The starting design was a 117-residue nanobody (VHH), modelled against strands and an adjoining loop of an integrase core domain-containing protein from Streptomyces.

Target sequence, possibly a single domain of that protein: MRERDITGVTRRKRRSLTRPAKKAVPAHDLIGRDFTAADPGLKLVGDITYIPTDKGWLYLATWLDLATREIVGYSMADHHRASLVVDALTMAAGRGRLQTGCIVHSDRGAEYTSDELRREISRLGLRQSMG

Starting nanobody: QVQLQESGGGLVQPGGSLRLSCAASGSISSITGLGWYRQAPGKQRELVAAILPGDIKYYADSVKGRFTISRDNAKNTVYLQMNSLKPEDTAVYYCTAFVSGPIALYWGQGTQVTVSS

Folding the sequences together gives this model.
């Protein structure tokens, strides 16, 4: 398992019934140290591989299914914006590889703490987890 | 520590083929991918092809459709099948191992490929 423990938590104040600032609270860890799954499409782990080239960095985002140990979605780009990990997740969904309520687990890297990923996870009926 | 040993370079005519091999040994459990870079005289080293987690493959535009990367996991060996070779493919080819984290690369000694009449 190649998960990295990178922490980038932004705390926000909660004071009232009014809406606070839009910065996201990091997702809770829903898997603990249990990196196994009974069936395909129940738990995924995200990872980003960095590849140097003569023109700069190439980035590969992957989502690994913990039951099958297969990469079910990936995206490759010359940037590491949130869309990199979102496109990889959308691929997995488009291939029918996800059950409703699937846990998608990652470190707390900036790509994974983005609003863009959180919205796609919600749209797909999935559950975000962070370690 | 990862050791990489290339073989299969040589002299070939334009339009010919070569197959490069690279055997990985040592601390190979840390390897997340294997690849080939090349360096022509007076030029920077460039990424040619890589085989990444999930058997995901990358090819430089200049070699796409002509080169094929593959691996034999039992032998911890990566191959580069080079077809339709051109004089501009002449270079020293280096096997490279990618390891976990912000890129740490291990390099082989290099093998010369010369495409010439």
């Amino acid at each position: 398992m190649r998960e990295r423990d990178i922490t980038g938590v932004t705390r926000r104040k909660r004071r009232s019934l009014t809406r606070p600032a839009k910065k996201a609270v990091p997702a809770h860890d829903l898997i603990g140290r249990d990196f196994t799954a009974a069936d395909p499409g129940l738990k995924l782990v995200g990872d980003i591989t960095y590849i140097p080239t003569d023109k700069g960095w190439l980035y590969l985002a992957t989502w690994l299914d913990l039951a099958t140990r297969e990469i079910v979605g990936y995206s490759m780009a010359d940037h590491h914006r949130a869309s990199l990990v979102v496109d990889a997740l959308t691929m997995a969904a488009g291939r029918g590889r996800l059950q409703t309520g699937c846990i998608v687990h990652s470190d707390r890297g900036a790509e994974y703490t983005s609003d863009e990923l959180r919205r796609e996870i919600s749209r797909l009926g999935l559950r975000q987890s962070m370690g | 520590q990862v050791q990489l040993q290339e073989s299969g370079g040589g002299l070939v005519q334009p339009g010919g083929s070569l197959r490069l091999s690279c055997a990985a040994s040592g601390s190979i459990s840390s390897i997340t991918g294997l690849g080939w870079y090349r360096q022509a005289p007076g030029k920077q080293r460039e990424l040619v092809a890589a085989i990444l987690p999930g058997d995901i493959k990358y090819y430089a535009d200049s070699v796409k459709g002509r080169f094929t990367i593959s691996r034999d996991n039992a032998k911890n060996t990566v191959y580069l099948q080079m077809n339709s070779l051109k004089p501009e493919d002449t270079a020293v080819y280096y096997c490279t191992a990618f390891v976990s984290g912000p890129i740490a690369l291990y390099w082989g000694q290099g093998t010369q490929v010369t495409v010439s009449s």

Numbering runs sequentially along each chain, not by an antibody scheme, and residues belong to the binder unless marked as the target's. All structures and binding changes were computational predictions, not laboratory measurements.

Of the binding loops (CDRs), CDR2 set L52 against target I51 and L60, I56 against target L60 and Y74, and Y58 against target L58. In CDR3, F98 met target I51 and L105 met target P52. From the framework, Y37 hydrogen-bonded to the backbone of target P52, L47 touched target T53, and E46 lay against the like-charged target D54. Each variant was compared with the parent sequence, the best design up to that point.

The first variant was F98→V + I103→L + L105→I, all in CDR3. F98 and L105 had rested on target I51 and P52 respectively, while I103 had no regular partner. The predicted effect was strongly negative, and the nanobody could not be placed reliably. Losing the aromatic ring may have left a gap, though the replacements were not separated.

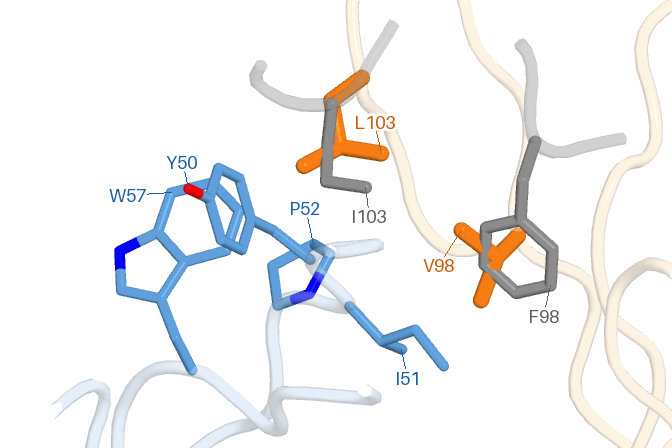
I103→L and F98→V near target Y50, I51, P52 and W57, with old side chains gray, new ones orange and target residues blue. These views use one predicted model apiece and draw its polar contacts as dashes; the text follows the consensus of the predictions, so the two can differ.

L52→F + S100→E changed the leucine on target I51 and L60 and a CDR3 serine without lasting contacts. This variant outperformed the start in silico and became the parent sequence. F52 kept the leucine's partners, the binder shifted, and Y58 reached target M76. Since E100 found no steady partner, fuller hydrophobic packing by F52 is a plausible but unisolated cause.

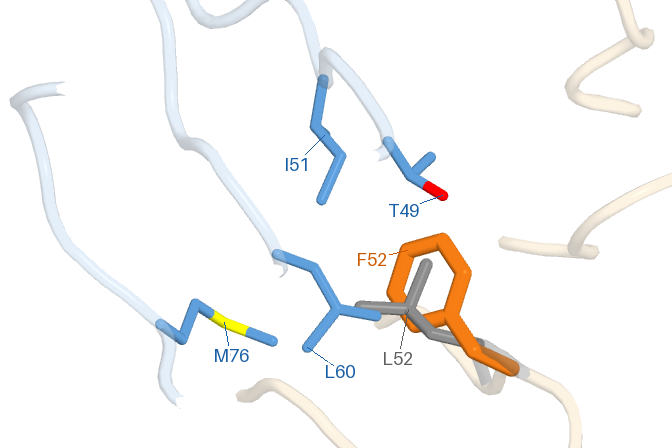
L52→F among target T49, I51, L60 and M76, with the old binder overlaid on the new pose.

F52→Y added a hydroxyl to the ring lying on target I51 and L60. Predicted affinity fell sharply, and no dependable pose emerged. Burying a hydroxyl without a hydrogen-bond partner is costly, which may explain the result on this greasy patch.

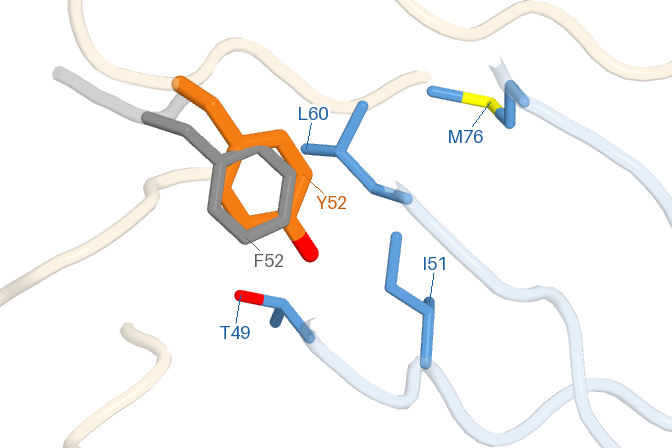
F52→Y beside target T49, I51, L60 and M76.

P102→E replaced a CDR3 proline that had no consistent contact with the target. The predicted effect was positive, and E102 was carried forward. It formed a salt bridge with target R2, while A104 settled against that arginine and framework R45 paired with target E3. Complementary charges probably helped hold the start of the target chain.

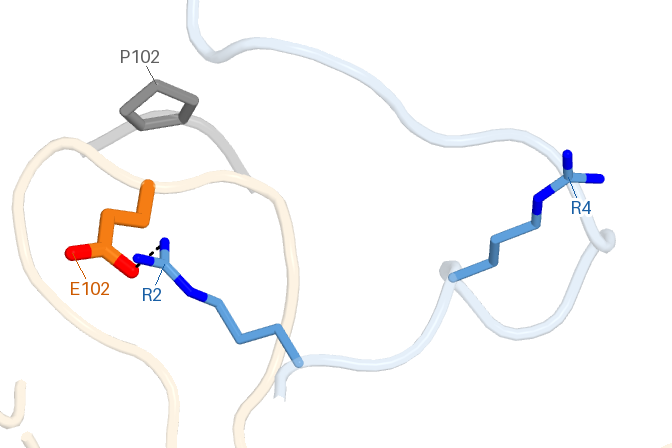
P102→E with target R2 and R4.

L105→M exchanged the CDR3 leucine on target P52 for a longer, unbranched side chain. The variant underperformed in silico. M105 still touched that proline, but the binder moved, and E102, A104 and Y106 all lost hold of target R2. Leucine's shape may have helped position the rest of the loop.

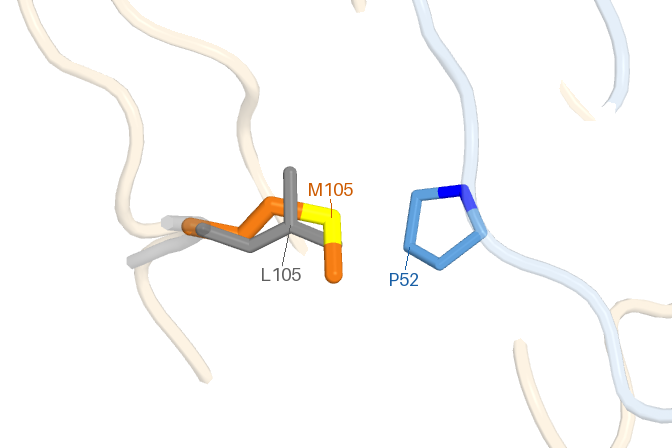
L105→M next to target P52.

T32→S + P53→V + E100→K altered each of the three CDRs. P53 had only grazed target I71, and the other two had no stable contacts. Predicted affinity rose, making this the parent sequence. V53 packed against target I71, while S32 and K100 brushed target T49 and D47 respectively. F52 and F98 gained target T49 and Y37 packed closer to target P52, although Y58 left target M76 and A104 left target R2. Better hydrophobic contact and a positive charge near an aspartate could both have contributed.

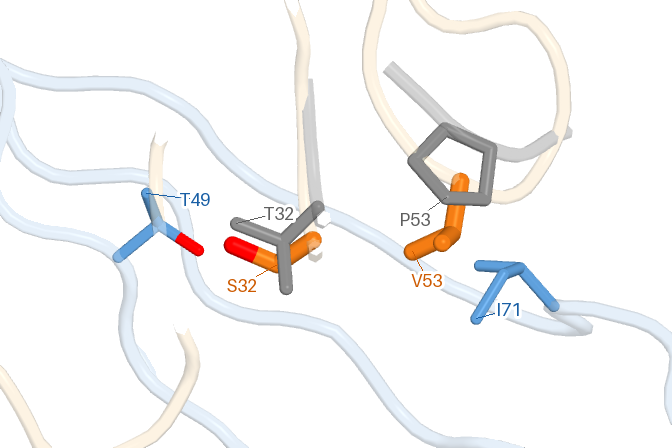
P53→V and T32→S with target T49 and I71.

I56→M + K100→Y replaced the isoleucine on target L60 and Y74 and the lysine at the edge of target D47. The predicted effect was large and negative. In a shifted pose, M56 traded target L60 for target M76, and Y100 lay on target D47 and I71. D61 gained a salt bridge to target K55, but Y37, F52 and I103 lost packing on target P52, T49 and Y50 respectively. The new contacts apparently did not repay that disruption.

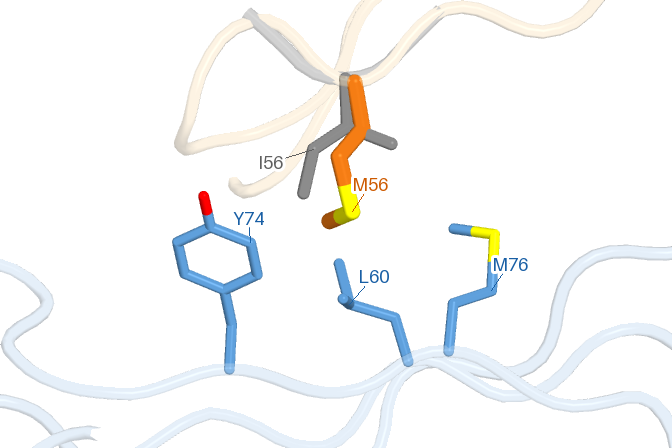
I56→M near target L60, Y74 and M76, with the old binder overlaid on the new pose.

Next came S32→I + F52→P + G54→R. F52 had covered target T49, I51 and L60, while S32 and G54 skimmed target T49 and I71 respectively. This combination underperformed by a wide margin in silico. The binder shifted, with R54 reaching target L64 and I71 and hydrogen-bonding to the backbone of target R69. However, I32, P52 and F98 were all off target T49, suggesting that central packing mattered more than the added reach.

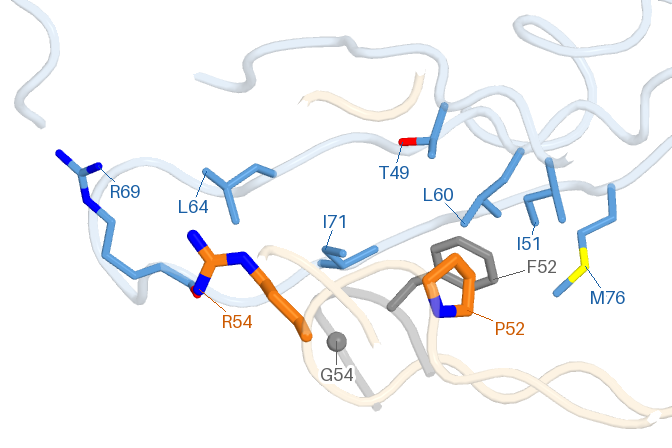
F52→P and G54→R with target T49, I51, L60, L64, R69, I71 and M76.

F52→Y was then tried in the current parent sequence, where the ring touched target T49 as well as I51 and L60. Predicted affinity again fell steeply, leaving no trustworthy pose. The intervening changes had evidently not accommodated the hydroxyl.

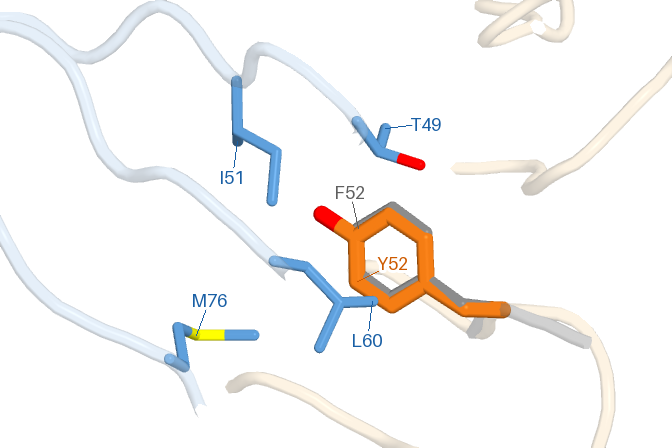
F52→Y among target T49, I51, L60 and M76, with the variant superimposed on the earlier pose.

S32→N + I56→D changed the serine bordering target T49 and the isoleucine on target L60 and Y74. A strongly negative predicted effect followed, and the binder's position was uncertain. The likelier cause was D56, since a carboxylate sheds water reluctantly against a hydrophobic surface, but N32 may have contributed.

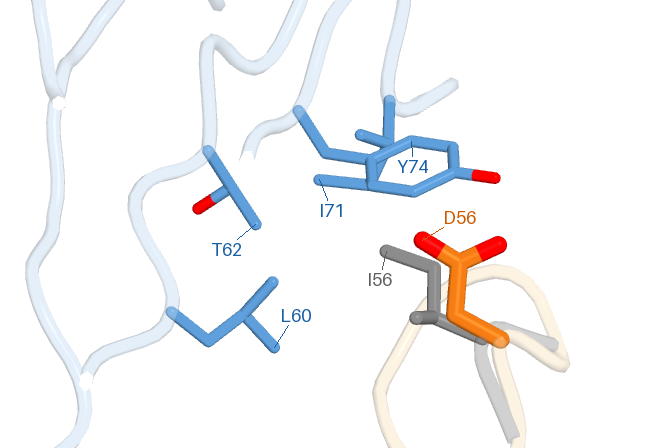
I56→D near target L60, T62, I71 and Y74, with the variant superimposed on the earlier pose.

F52→Y + F98→Y put hydroxyls on both rings that shared target T49 and I51. In silico, the pair underperformed severely and gave no convincing complex. Because Y52 alone had done likewise, this revealed little about Y98.

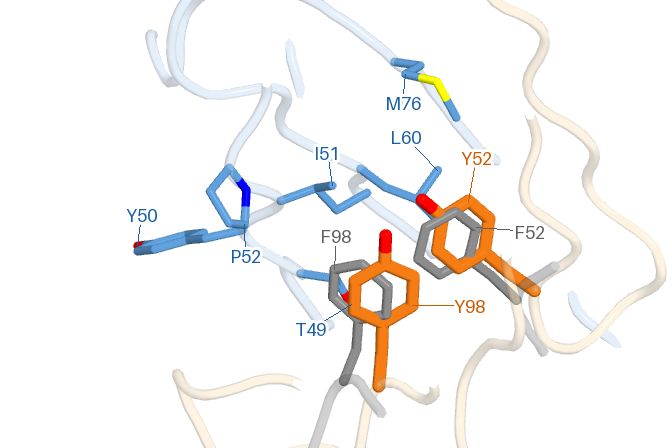
F52→Y and F98→Y with target T49, Y50, I51, P52, L60 and M76.

S32→D + I56→L + Y58→R replaced the serine near target T49, the isoleucine on target L60 and Y74, and the tyrosine on target L58. Predicted affinity fell far below that of the parent sequence. Without a reliable pose, contacts could not explain why, though new charges beside largely nonpolar strands are a reasonable suspect.

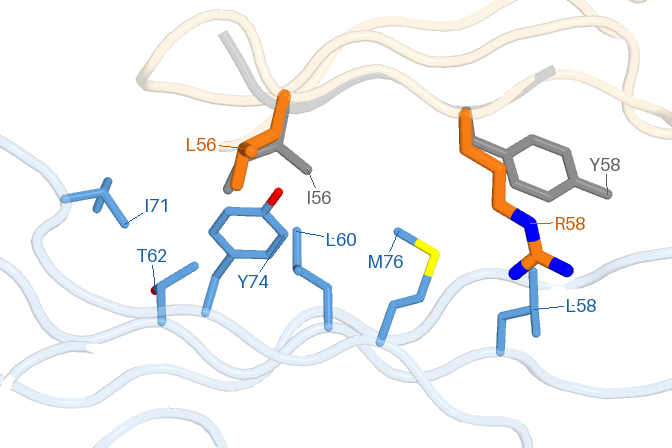
I56→L and Y58→R near target L58, L60, Y74 and M76, with the variant superimposed on the earlier pose.

I103→P changed a CDR3 residue that by now rested on target Y50 and W57. The variant outperformed the parent sequence in silico and took its place. P103 kept both aromatic partners, and the backbone of nearby G101 gained hydrogen bonds to target D47 and the backbone of target I48. Proline restricts the main chain, so it may have held the loop in a shape suited to those bonds.

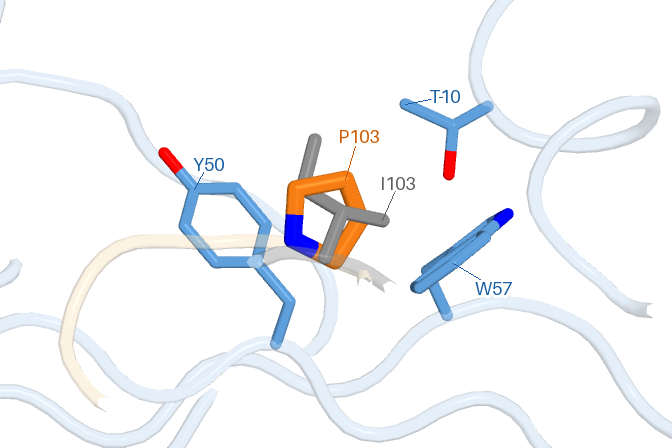
I103→P with target T10, Y50 and W57, the old binder overlaid on the new pose.

G101→F placed a large side chain on the glycine bonded to target D47 and I48. Its predicted effect was negative. F101 leaned on target D47, but the hydrogen bonds were gone. Glycine's small size or backbone freedom probably allowed the close approach they required.

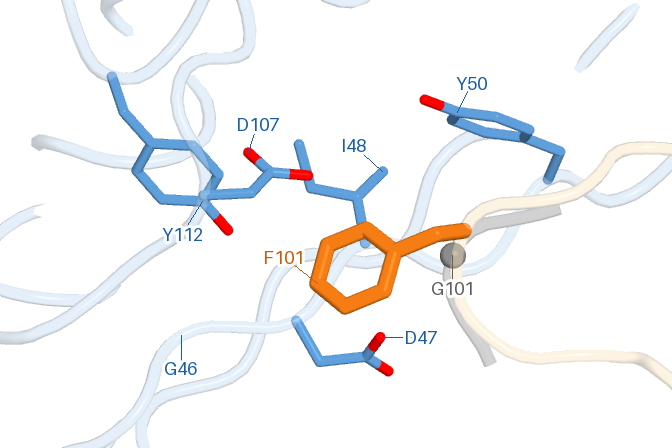
G101→F near target G46, D47, I48, Y50, D107 and Y112.

G54→F + F98→V + K100→Y changed the glycine skimming target I71, the ring on target T49 and I51, and the lysine now lying against target D47. Predicted affinity fell greatly. As the binder shifted, F54 reached target V72, Y74, M91 and R95, and Y100 met target V45, D47 and L64. Yet V98 lacked the contact with target I51, and target T49 lost both its packing with F52 and a hydrogen bond from S32. The new rings may have drawn the binder off a weakened center.

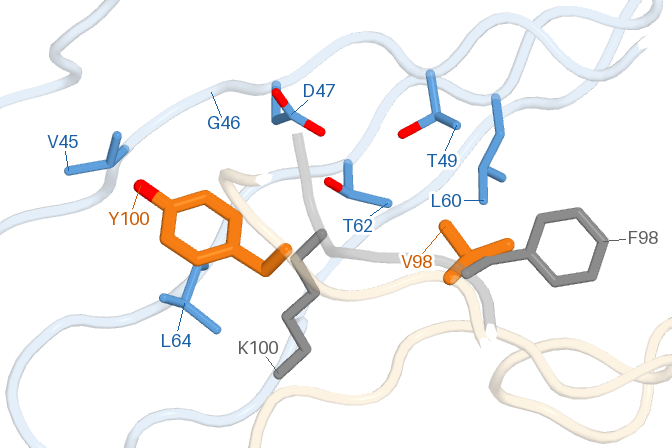
K100→Y and F98→V near target V45, D47, T49 and L64, with the old binder overlaid on the new pose.

F98→N changed only the CDR3 ring on target T49 and I51. The predicted effect was strongly negative. N98 made only glancing contact with target T49 and Y50, and the pose moved. Y58 regained target M76, but the hydrogen bonds from S32 and G101 disappeared. The ring therefore seemed to support its neighbors' polar contacts as well as covering target I51.

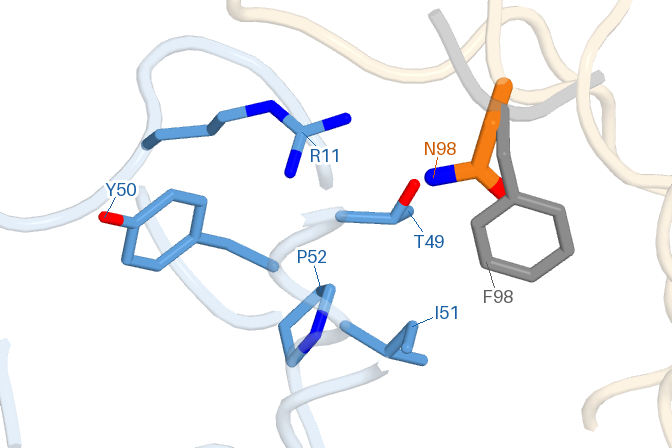
F98→N with target R11, T49, Y50, I51 and P52.

The best design overall carried T32→S + L52→F + P53→V + S100→K + P102→E + I103→P. It far outperformed the start in silico, and its interface was modelled with confidence.

Final nanobody: QVQLQESGGGLVQPGGSLRLSCAASGSISSISGLGWYRQAPGKQRELVAAIFVGDIKYYADSVKGRFTISRDNAKNTVYLQMNSLKPEDTAVYYCTAFVKGEPALYWGQGTQVTVSS

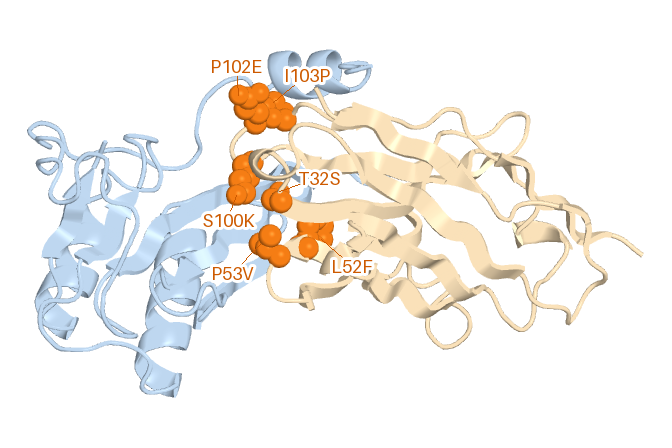
The final complex, with the target pale blue, the binder pale orange and side chains that differ from the start as orange spheres.

For this target, the predictions favored a hydrophobic center, with F52 and F98 over target T49 and I51, and F52 extending to target L60 and M76. Around it, the best design kept branched aliphatic side chains (V53 on target I71, I56 on target L60 and Y74, L105 on target P52) and the aromatic Y58 on target L58, with framework Y37 bonded to target P52. Single replacements supported an acidic E102 facing target R2, a rigid P103 on target Y50 and W57, and G101 for backbone bonds to target D47 and I48. A small, polar S32 at target T49 and K100 beside target D47 were favored only as part of a group.

The predictions disfavored tyrosine at binder position 52, asparagine at 98, phenylalanine at 101 and methionine at 105. Combinations that replaced I56, enlarged G54 or put tyrosine at 100 also lowered predicted affinity, though their parts were never isolated. New contacts at the rim were not favored when they came with lost packing on target T49 or I51.